# A helical minibinder against a Pseudomonas CdiI immunity protein

Target, a CdiI immunity protein domain-containing protein from Pseudomonas: MKDYYNIADIRSLLFVFDIENTDDEEREEIIVSKNVNDEKELSELFDVLIRPEFLVYKEKEREFLISTISYFLDVNDTFDQVFKKMTTYFDDEVIDQRKFMTILLGCLQRYQRDES

Starting minibinder, 91 residues: SLESGEPLNEEEAEAELAAAFRRRGQQLAAVVENLGDFIVEKKAAAESGSITEEEAIQLIEDRLEQGAKKMQRIVDRLEERVDLVIAAYLQ

A model of the two together, with the target as the first chain:
């Protein structure tokens, strides 16, 4: 059986930041309070808003999501299909999309280790 | 950046304002587009019988109220950013 990595799975994980997500003013304030172009602040944002969503996935699904992000980084993807297809609450545009995704990958790997 | 508290020269202030308006314009445009898509979707659902006309109207009204509040928050954040830029320029 052949596994296909789908960049849309990354958009699904990041939907928590999407301006069209369900209204939650507390979540919105958390998002706008962080500079997503600062590695520490971005990591803190992921810990608060991505980690809970990621941990709802089953172990195999979490592994596959990590592999998906790693794959697209390895093939030098720009992630335009992620960032162009969503409008976020981020106070600033993401300047370096690959750096953003590298930091996300590192966070997800940590969350997976902590759960395993 | 602006949160560092460093002064801005004219060129930097102009760039920060342009970025702020462009960013908030993109956010507002997305909200409006999605409201339009929602209206089209609910009209189609009522025409197909999936929901009643009364249900569609209520859903649309609720979503428009939600959208208006969201757009107001976006505008408020733009004003806050503009104030910060102006303060940094006049510093």
């Amino acid at each position: 059986m052949k596994d296909y990595y789908n960049i849309a799975d990354i958009r699904s994980l990041l939907f928590v930041f999407d301006i069209e997500n369900t209204d939650d003013e507390e979540r919105e304030e958390i998002i706008v309070s962080k500079n997503v172009n600062d590695e520490k602040e971005l990591s803190e944002l992921f810990d608060v808003l991505i980690r809970p969503e990621f941990l709802v996935y089953k172990e195999k699904e979490r592994e596959f999501l990590i592999s998906t992000i790693s794959y697209f980084l390895d093939v030098n993807d720009t992630f335009d299909q992620v960032f162009k297809k969503m409008t976020t609450y981020f106070d600033d545009e993401v300047i370096d999309q690959r750096k953003f995704m590298t930091i996300l990958l590192g966070c997800l790997q940590r969350y997976q280790r902590d759960e395993s | 950046s602006l949160e560092s508290g460093e002064p801005l020269n004219e060129e930097e202030a102009e760039a920060e304002l342009a970025a702020a308006f462009r960013r908030r314009g993109q956010q507002l445009a997305a909200v409006v587009e999605n409201l339009g898509d929602f209206i089209v979707e609910k009209k189609a659902a009522a025409e197909s019988g999936s929901i009643t006309e009364e249900e569609a109207i209520q859903l649309i009204e609720d979503r428009l109220e939600q959208g208006a509040k969201k757009m107001q928050r976006i505008v408020d954040r733009l004003e806050e950013r503009v104030d910060l830029v102006i303060a940094a320029y006049l510093q």

The target site was strongly acidic. It comprised a loop carrying Ile19, Glu20 and Asp23, a helical face with Glu25, Glu28, Glu29 and Val32, and a loop from Thr87 to Glu93. The binder met it with two helices. All structures were computed, and outcomes came from comparing predicted interfaces, with nothing measured.

## The arginines facing the acidic surface

R22D/R23Q/R77M replaced binder Arg22, which paired with target Glu93; Arg23, which hydrogen-bonded to target Thr88 and Phe90; and Arg77, which bridged target Glu28 and Glu29. Predicted affinity fell sharply. No reliable pose emerged, plausibly because so much positive charge was lost opposite an acidic site.

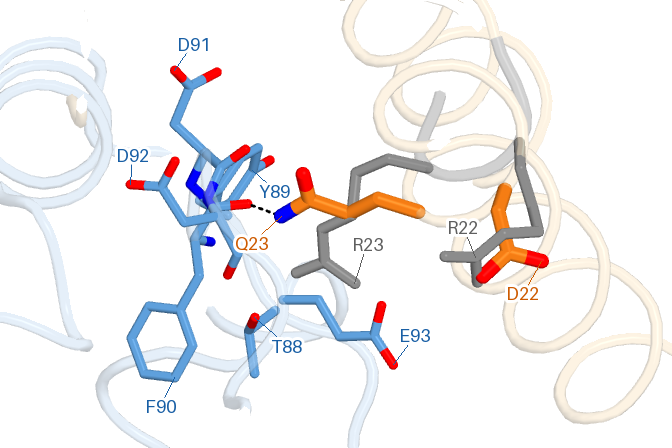
R23Q and R22D beside target Thr88 to Glu93, with old side chains gray, new ones orange and target residues blue. Here and below, any dashes link polar atoms that lie close in one sampled model; only those that persist from model to model count as bonds in the text.

In A30K/I74L/R81F, binder Ala30 had rested on target Thr87, Ile74 had grazed target Ile19, and Arg81 had paired with target Asp91 and Asp92. The variant was a far poorer predicted binder and could not be placed with confidence. Crowding at position 30 or the lost salt bridges could have been responsible.

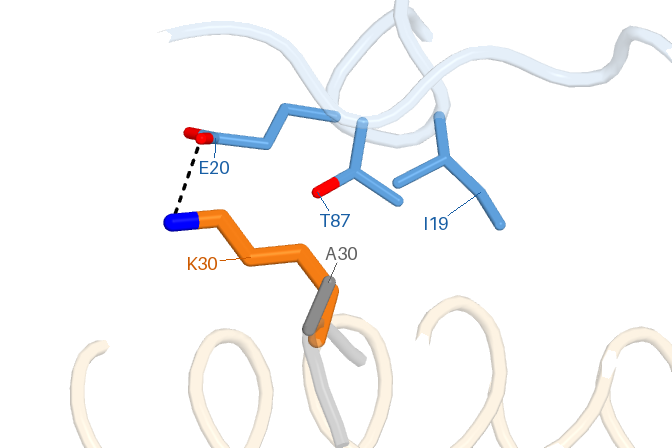
A30K near target Ile19, Glu20 and Thr87.

R23K/K70Y/R73N changed binder Arg23 together with Lys70, a partner of target Asp23, and Arg73, a partner of target Glu25 and Glu28. It was computed to be highly unfavorable, leaving the binding mode uncertain. Neutralizing part of binder helix 2 probably spoiled its match to these carboxylates.

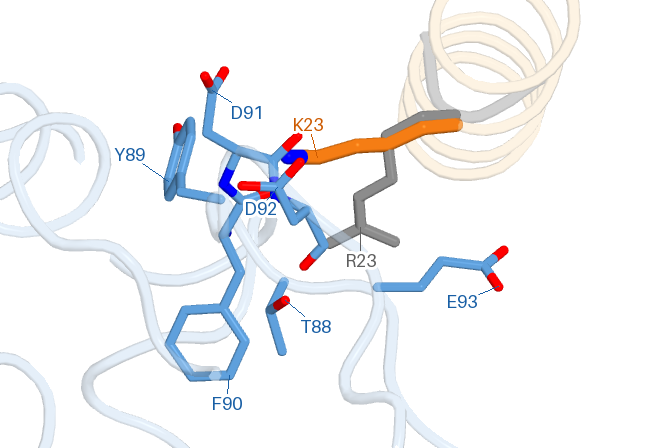
R23K, overlaid on the earlier pose, with target Thr88 to Glu93.

R23N/R77K/R81I exchanged the binder arginines that held the target's Thr87–Glu93 loop and its Glu28/Glu29 pair. Predicted affinity dropped steeply, and no dependable complex formed. Lysine kept the charge at 77, so arginine's shape there, or either of the other substitutions, may have mattered.

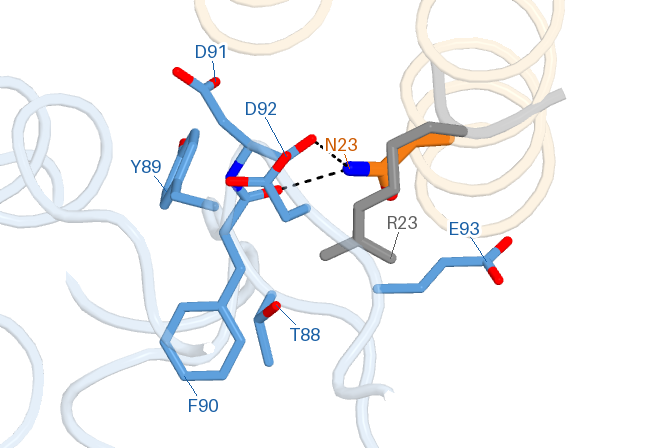
R23N alongside target Thr88 to Glu93.

A19K/R23H/Q26K combined another replacement of binder Arg23 with changes at Ala19, which had no stable contact, and Gln26, which brushed target Thr87 and Glu93. Predicted affinity rose, and this variant replaced the starting design as the baseline. Binder His23 kept the hydrogen bond to the target's Phe90 backbone, and binder Gln27 gained one. The new lysines only skimmed the target but may have added electrostatic attraction. Position 23 evidently did not require arginine.

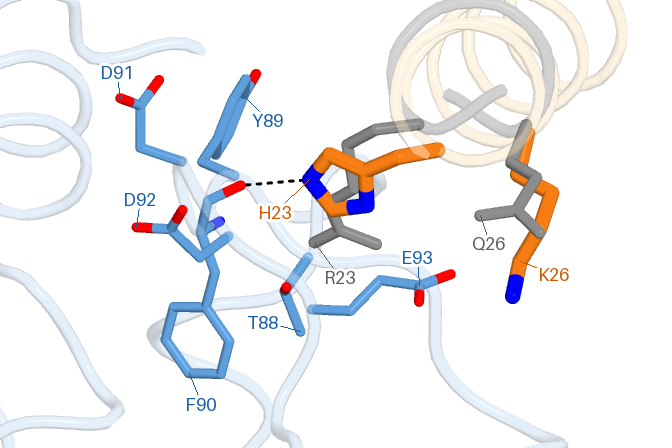
R23H and Q26K with target Thr88 to Glu93.

## Helix 2 and the target's helical face

E3Q/K70R altered binder Glu3, which hydrogen-bonded to target Asn35 near the like-charged Asp92, and Lys70, which now engaged target Asp23 and Tyr89. The pair was expected to reduce affinity. Binder Gln3 lost contact, while Arg70 kept lysine's partners and reached the target's Ile19 backbone. These contacts did not clearly explain the decline.

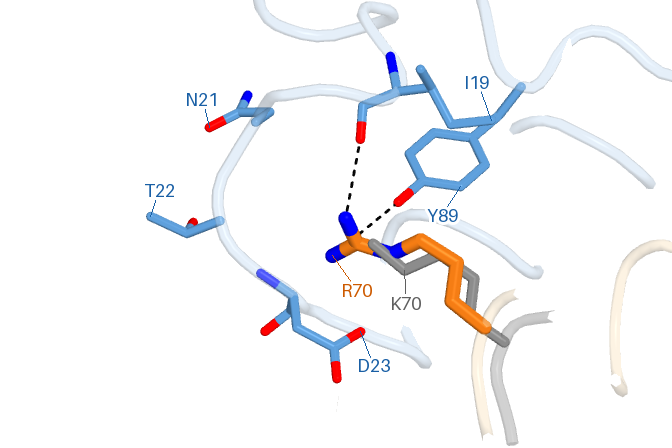
K70R among target Ile19, Asp23 and Tyr89.

Before R22I/I74L/R77P, binder Arg22 had no lasting contact, Ile74 grazed target Ile19, and Arg77 lay against target Val32 while bridging Glu28 and Glu29. The result was a much poorer predicted binder. Binder Leu74 packed against target Ile19 and Tyr89, but Pro77 retained only target Val32. Proline removed salt bridges and probably strained the helix, outweighing the new packing.

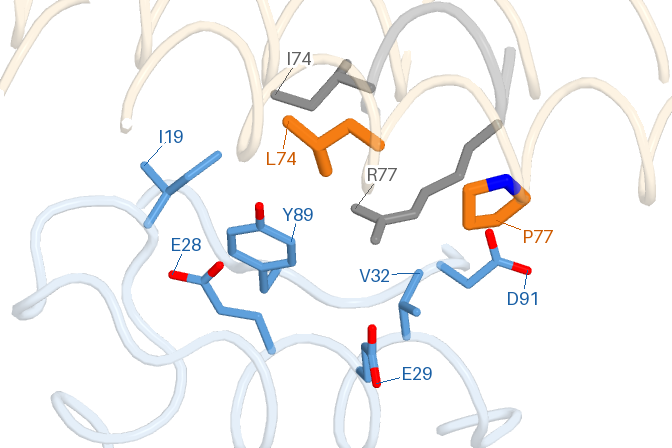
R77P and I74L with target Ile19, Glu28, Glu29, Val32 and Tyr89.

R24I/V31M/R77I replaced binder Arg24, paired with target Asp91, and Val31, seated on target Ile19, along with Arg77. Predicted affinity fell heavily, with no trustworthy pose. Hydrophobic side chains likely left the target's carboxylates without partners.

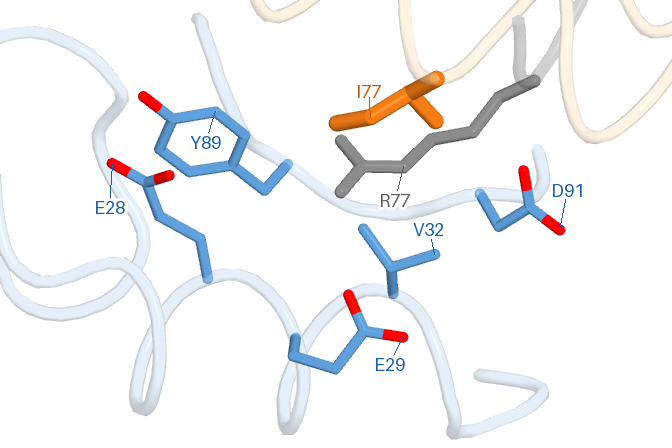
R77I facing target Glu28, Glu29 and Val32.

## The Asp91 loop and the interface rim

R24K/L35F/Q66A changed binder Arg24 at target Asp91, Leu35, which lacked a stable contact, and Gln66, at the fringe of target Asp23. The combination was computed to be favorable and became the baseline. Binder Lys24 preserved both the salt bridge and the backbone hydrogen bond, while Phe35 and Ala66 gained nothing. The contacts left the improvement unexplained.

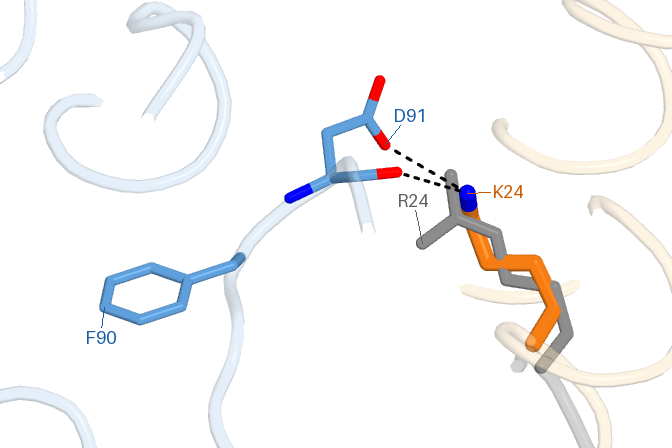
R24K beside target Phe90 and Asp91.

In H23Q/Q27I/R77N, binder His23 and Gln27 had hydrogen-bonded to the target's Phe90 backbone, and Arg77 had paired with target Glu28. A large loss of affinity was predicted, and the pose was unresolved. Isoleucine's side chain cannot hydrogen-bond, and asparagine is short and neutral, so both helices may have lost their hold.

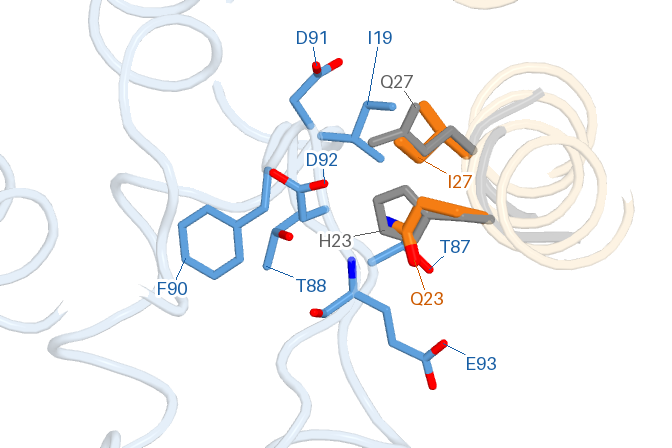
H23Q and Q27I, overlaid on the earlier pose, near target Ile19, Thr88 and Phe90.

G67D/E80A involved helix 2 residues of the binder, neither in regular contact with the target. This was a better predicted binder and was carried forward. The new residues also stayed out of contact, but target Asp23 switched its salt bridge from binder Lys70 to Arg73. The benefit may have been indirect, perhaps through a steadier helix.

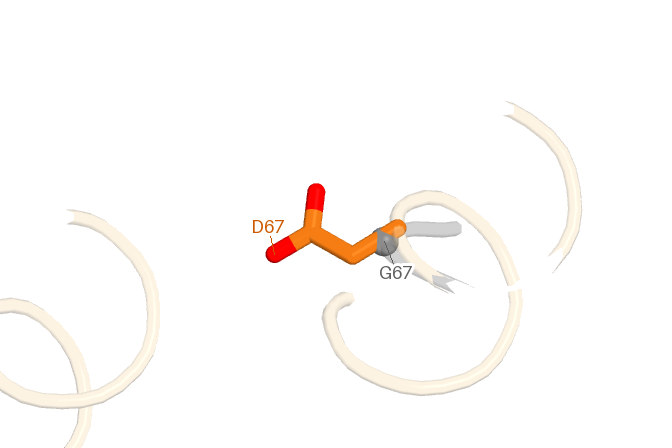
G67D, with no target residue close enough to draw.

H23N/K24H/K26Q replaced binder His23 at target Phe90, Lys24 at target Asp91, and Lys26 just beside target Thr87. Predicted affinity was essentially unchanged, so the baseline stood. Binder Asn23 bonded to the target's Phe90 and Asp91 backbone, and His24 hydrogen-bonded to target Asp91. Binder Arg22 gained a salt bridge to target Glu93 while Arg77 lost its link to target Glu29. Gains and losses apparently balanced.

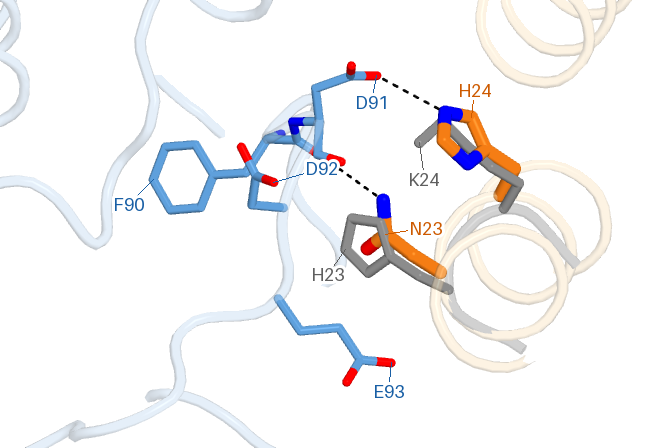
H23N and K24H against target Phe90 to Glu93.

## Polar contacts across both helices

Q27L/R73H/R77Y changed binder Gln27, bonded to the target's Thr88 and Phe90 backbone, and Arg73 and Arg77, which together spanned target Asp23, Glu25, Glu28 and Glu29. It was computed to be strongly unfavorable. No credible pose remained, probably because backbone recognition and charge pairing were removed together.

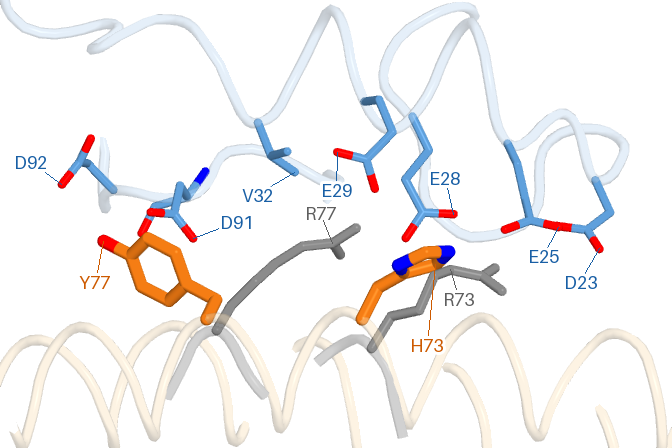
R73H and R77Y, overlaid on the earlier pose, with target Asp23, Glu25, Glu28 and Glu29.

K24A/K26F/R77A substituted the binder's partners for target Asp91, Glu28 and Glu29, plus the lysine near target Thr87. Predicted affinity fell far below the baseline, and the binder's placement became uncertain. Lost positive charge was again a likely cause.

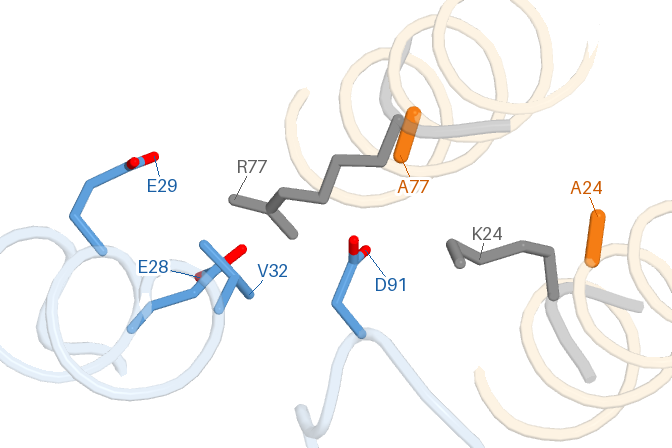
R77A and K24A, overlaid on the earlier pose, with target Glu28, Glu29, Val32 and Asp91.

In E3S/K24E/A66V, binder Glu3 had sat near target Asp92, Lys24 had held target Asp91, and Ala66 had brushed target Asp23. The set was expected to reduce affinity greatly. None of the new residues kept a stable contact, and hydrogen bonds from binder Gln27 and Lys70 to target Phe90 and Tyr89 disappeared. Repulsion between binder Glu24 and target Asp91 may have loosened the hold on that loop.

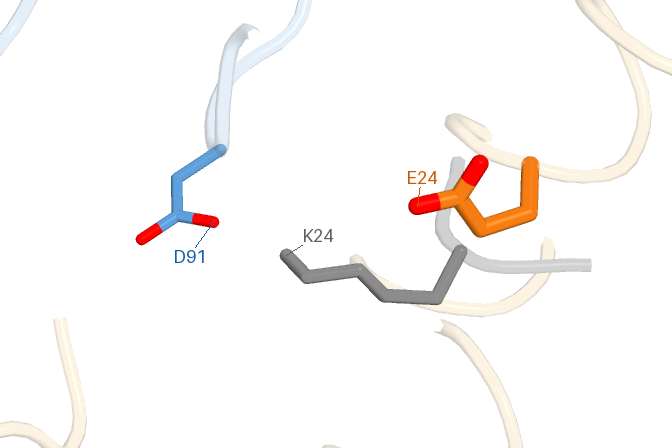
K24E beside target Asp91.

K19R/K24S/N34Q changed binder Lys19, which grazed target Glu93, Lys24 at target Asp91, and Asn34, which rested on target Glu20. It was a poorer predicted binder. Binder Arg19 gained salt bridges to target Asp92 and Glu93, and Gln34 kept its packing. However, binder Ser24 lost target Asp91 and Arg77 lost target Glu29, which seemingly outweighed those gains.

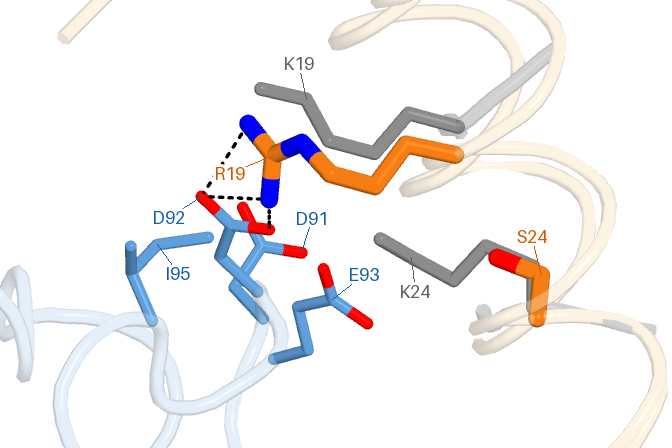
K19R and K24S with target Asp91, Asp92, Glu93 and Ile95.

## The whole interface

The best design carried A19K/R23H/R24K/Q26K/L35F/Q66A/G67D/E80A. It was a far better predicted binder than the start, with a confidently modelled interface.

Final sequence: SLESGEPLNEEEAEAELAKAFRHKGKQLAAVVENFGDFIVEKKAAAESGSITEEEAIQLIEDRLEADAKKMQRIVDRLEARVDLVIAAYLQ

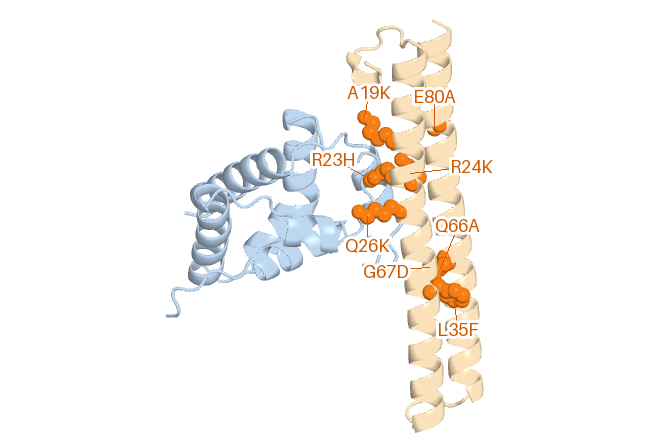
The final complex, with the target pale blue, the binder pale orange and side chains that differ from the start as orange spheres.

The predictions favored a positively charged binder face. On helix 2, that meant Arg73 and Arg77 against target Asp23, Glu25, Glu28 and Glu29, Arg81 against target Asp91 and Asp92, and Lys70 against target Ile19 and Tyr89. Every variant that replaced binder Arg77 was a far poorer predicted binder, although none changed it alone.

On helix 1, they favored hydrogen-bond donors for the target's loop backbone: histidine at 23, with asparagine tolerated in one combination, and glutamine at 27. Binder position 24 suited a side chain able to engage target Asp91, such as lysine, arginine or histidine. Compact binder residues Ala30, Val31 and Asn34 supplied packing against target Thr87, Ile19 and Glu20.

Since all substitutions came in groups, individual effects remained inferences. With that limit, the predictions argued against acidic or very small residues at 24, hydrophobic replacements for the polar anchors, proline within helix 2, and removing several positive charges from the interface without new polar contacts to compensate.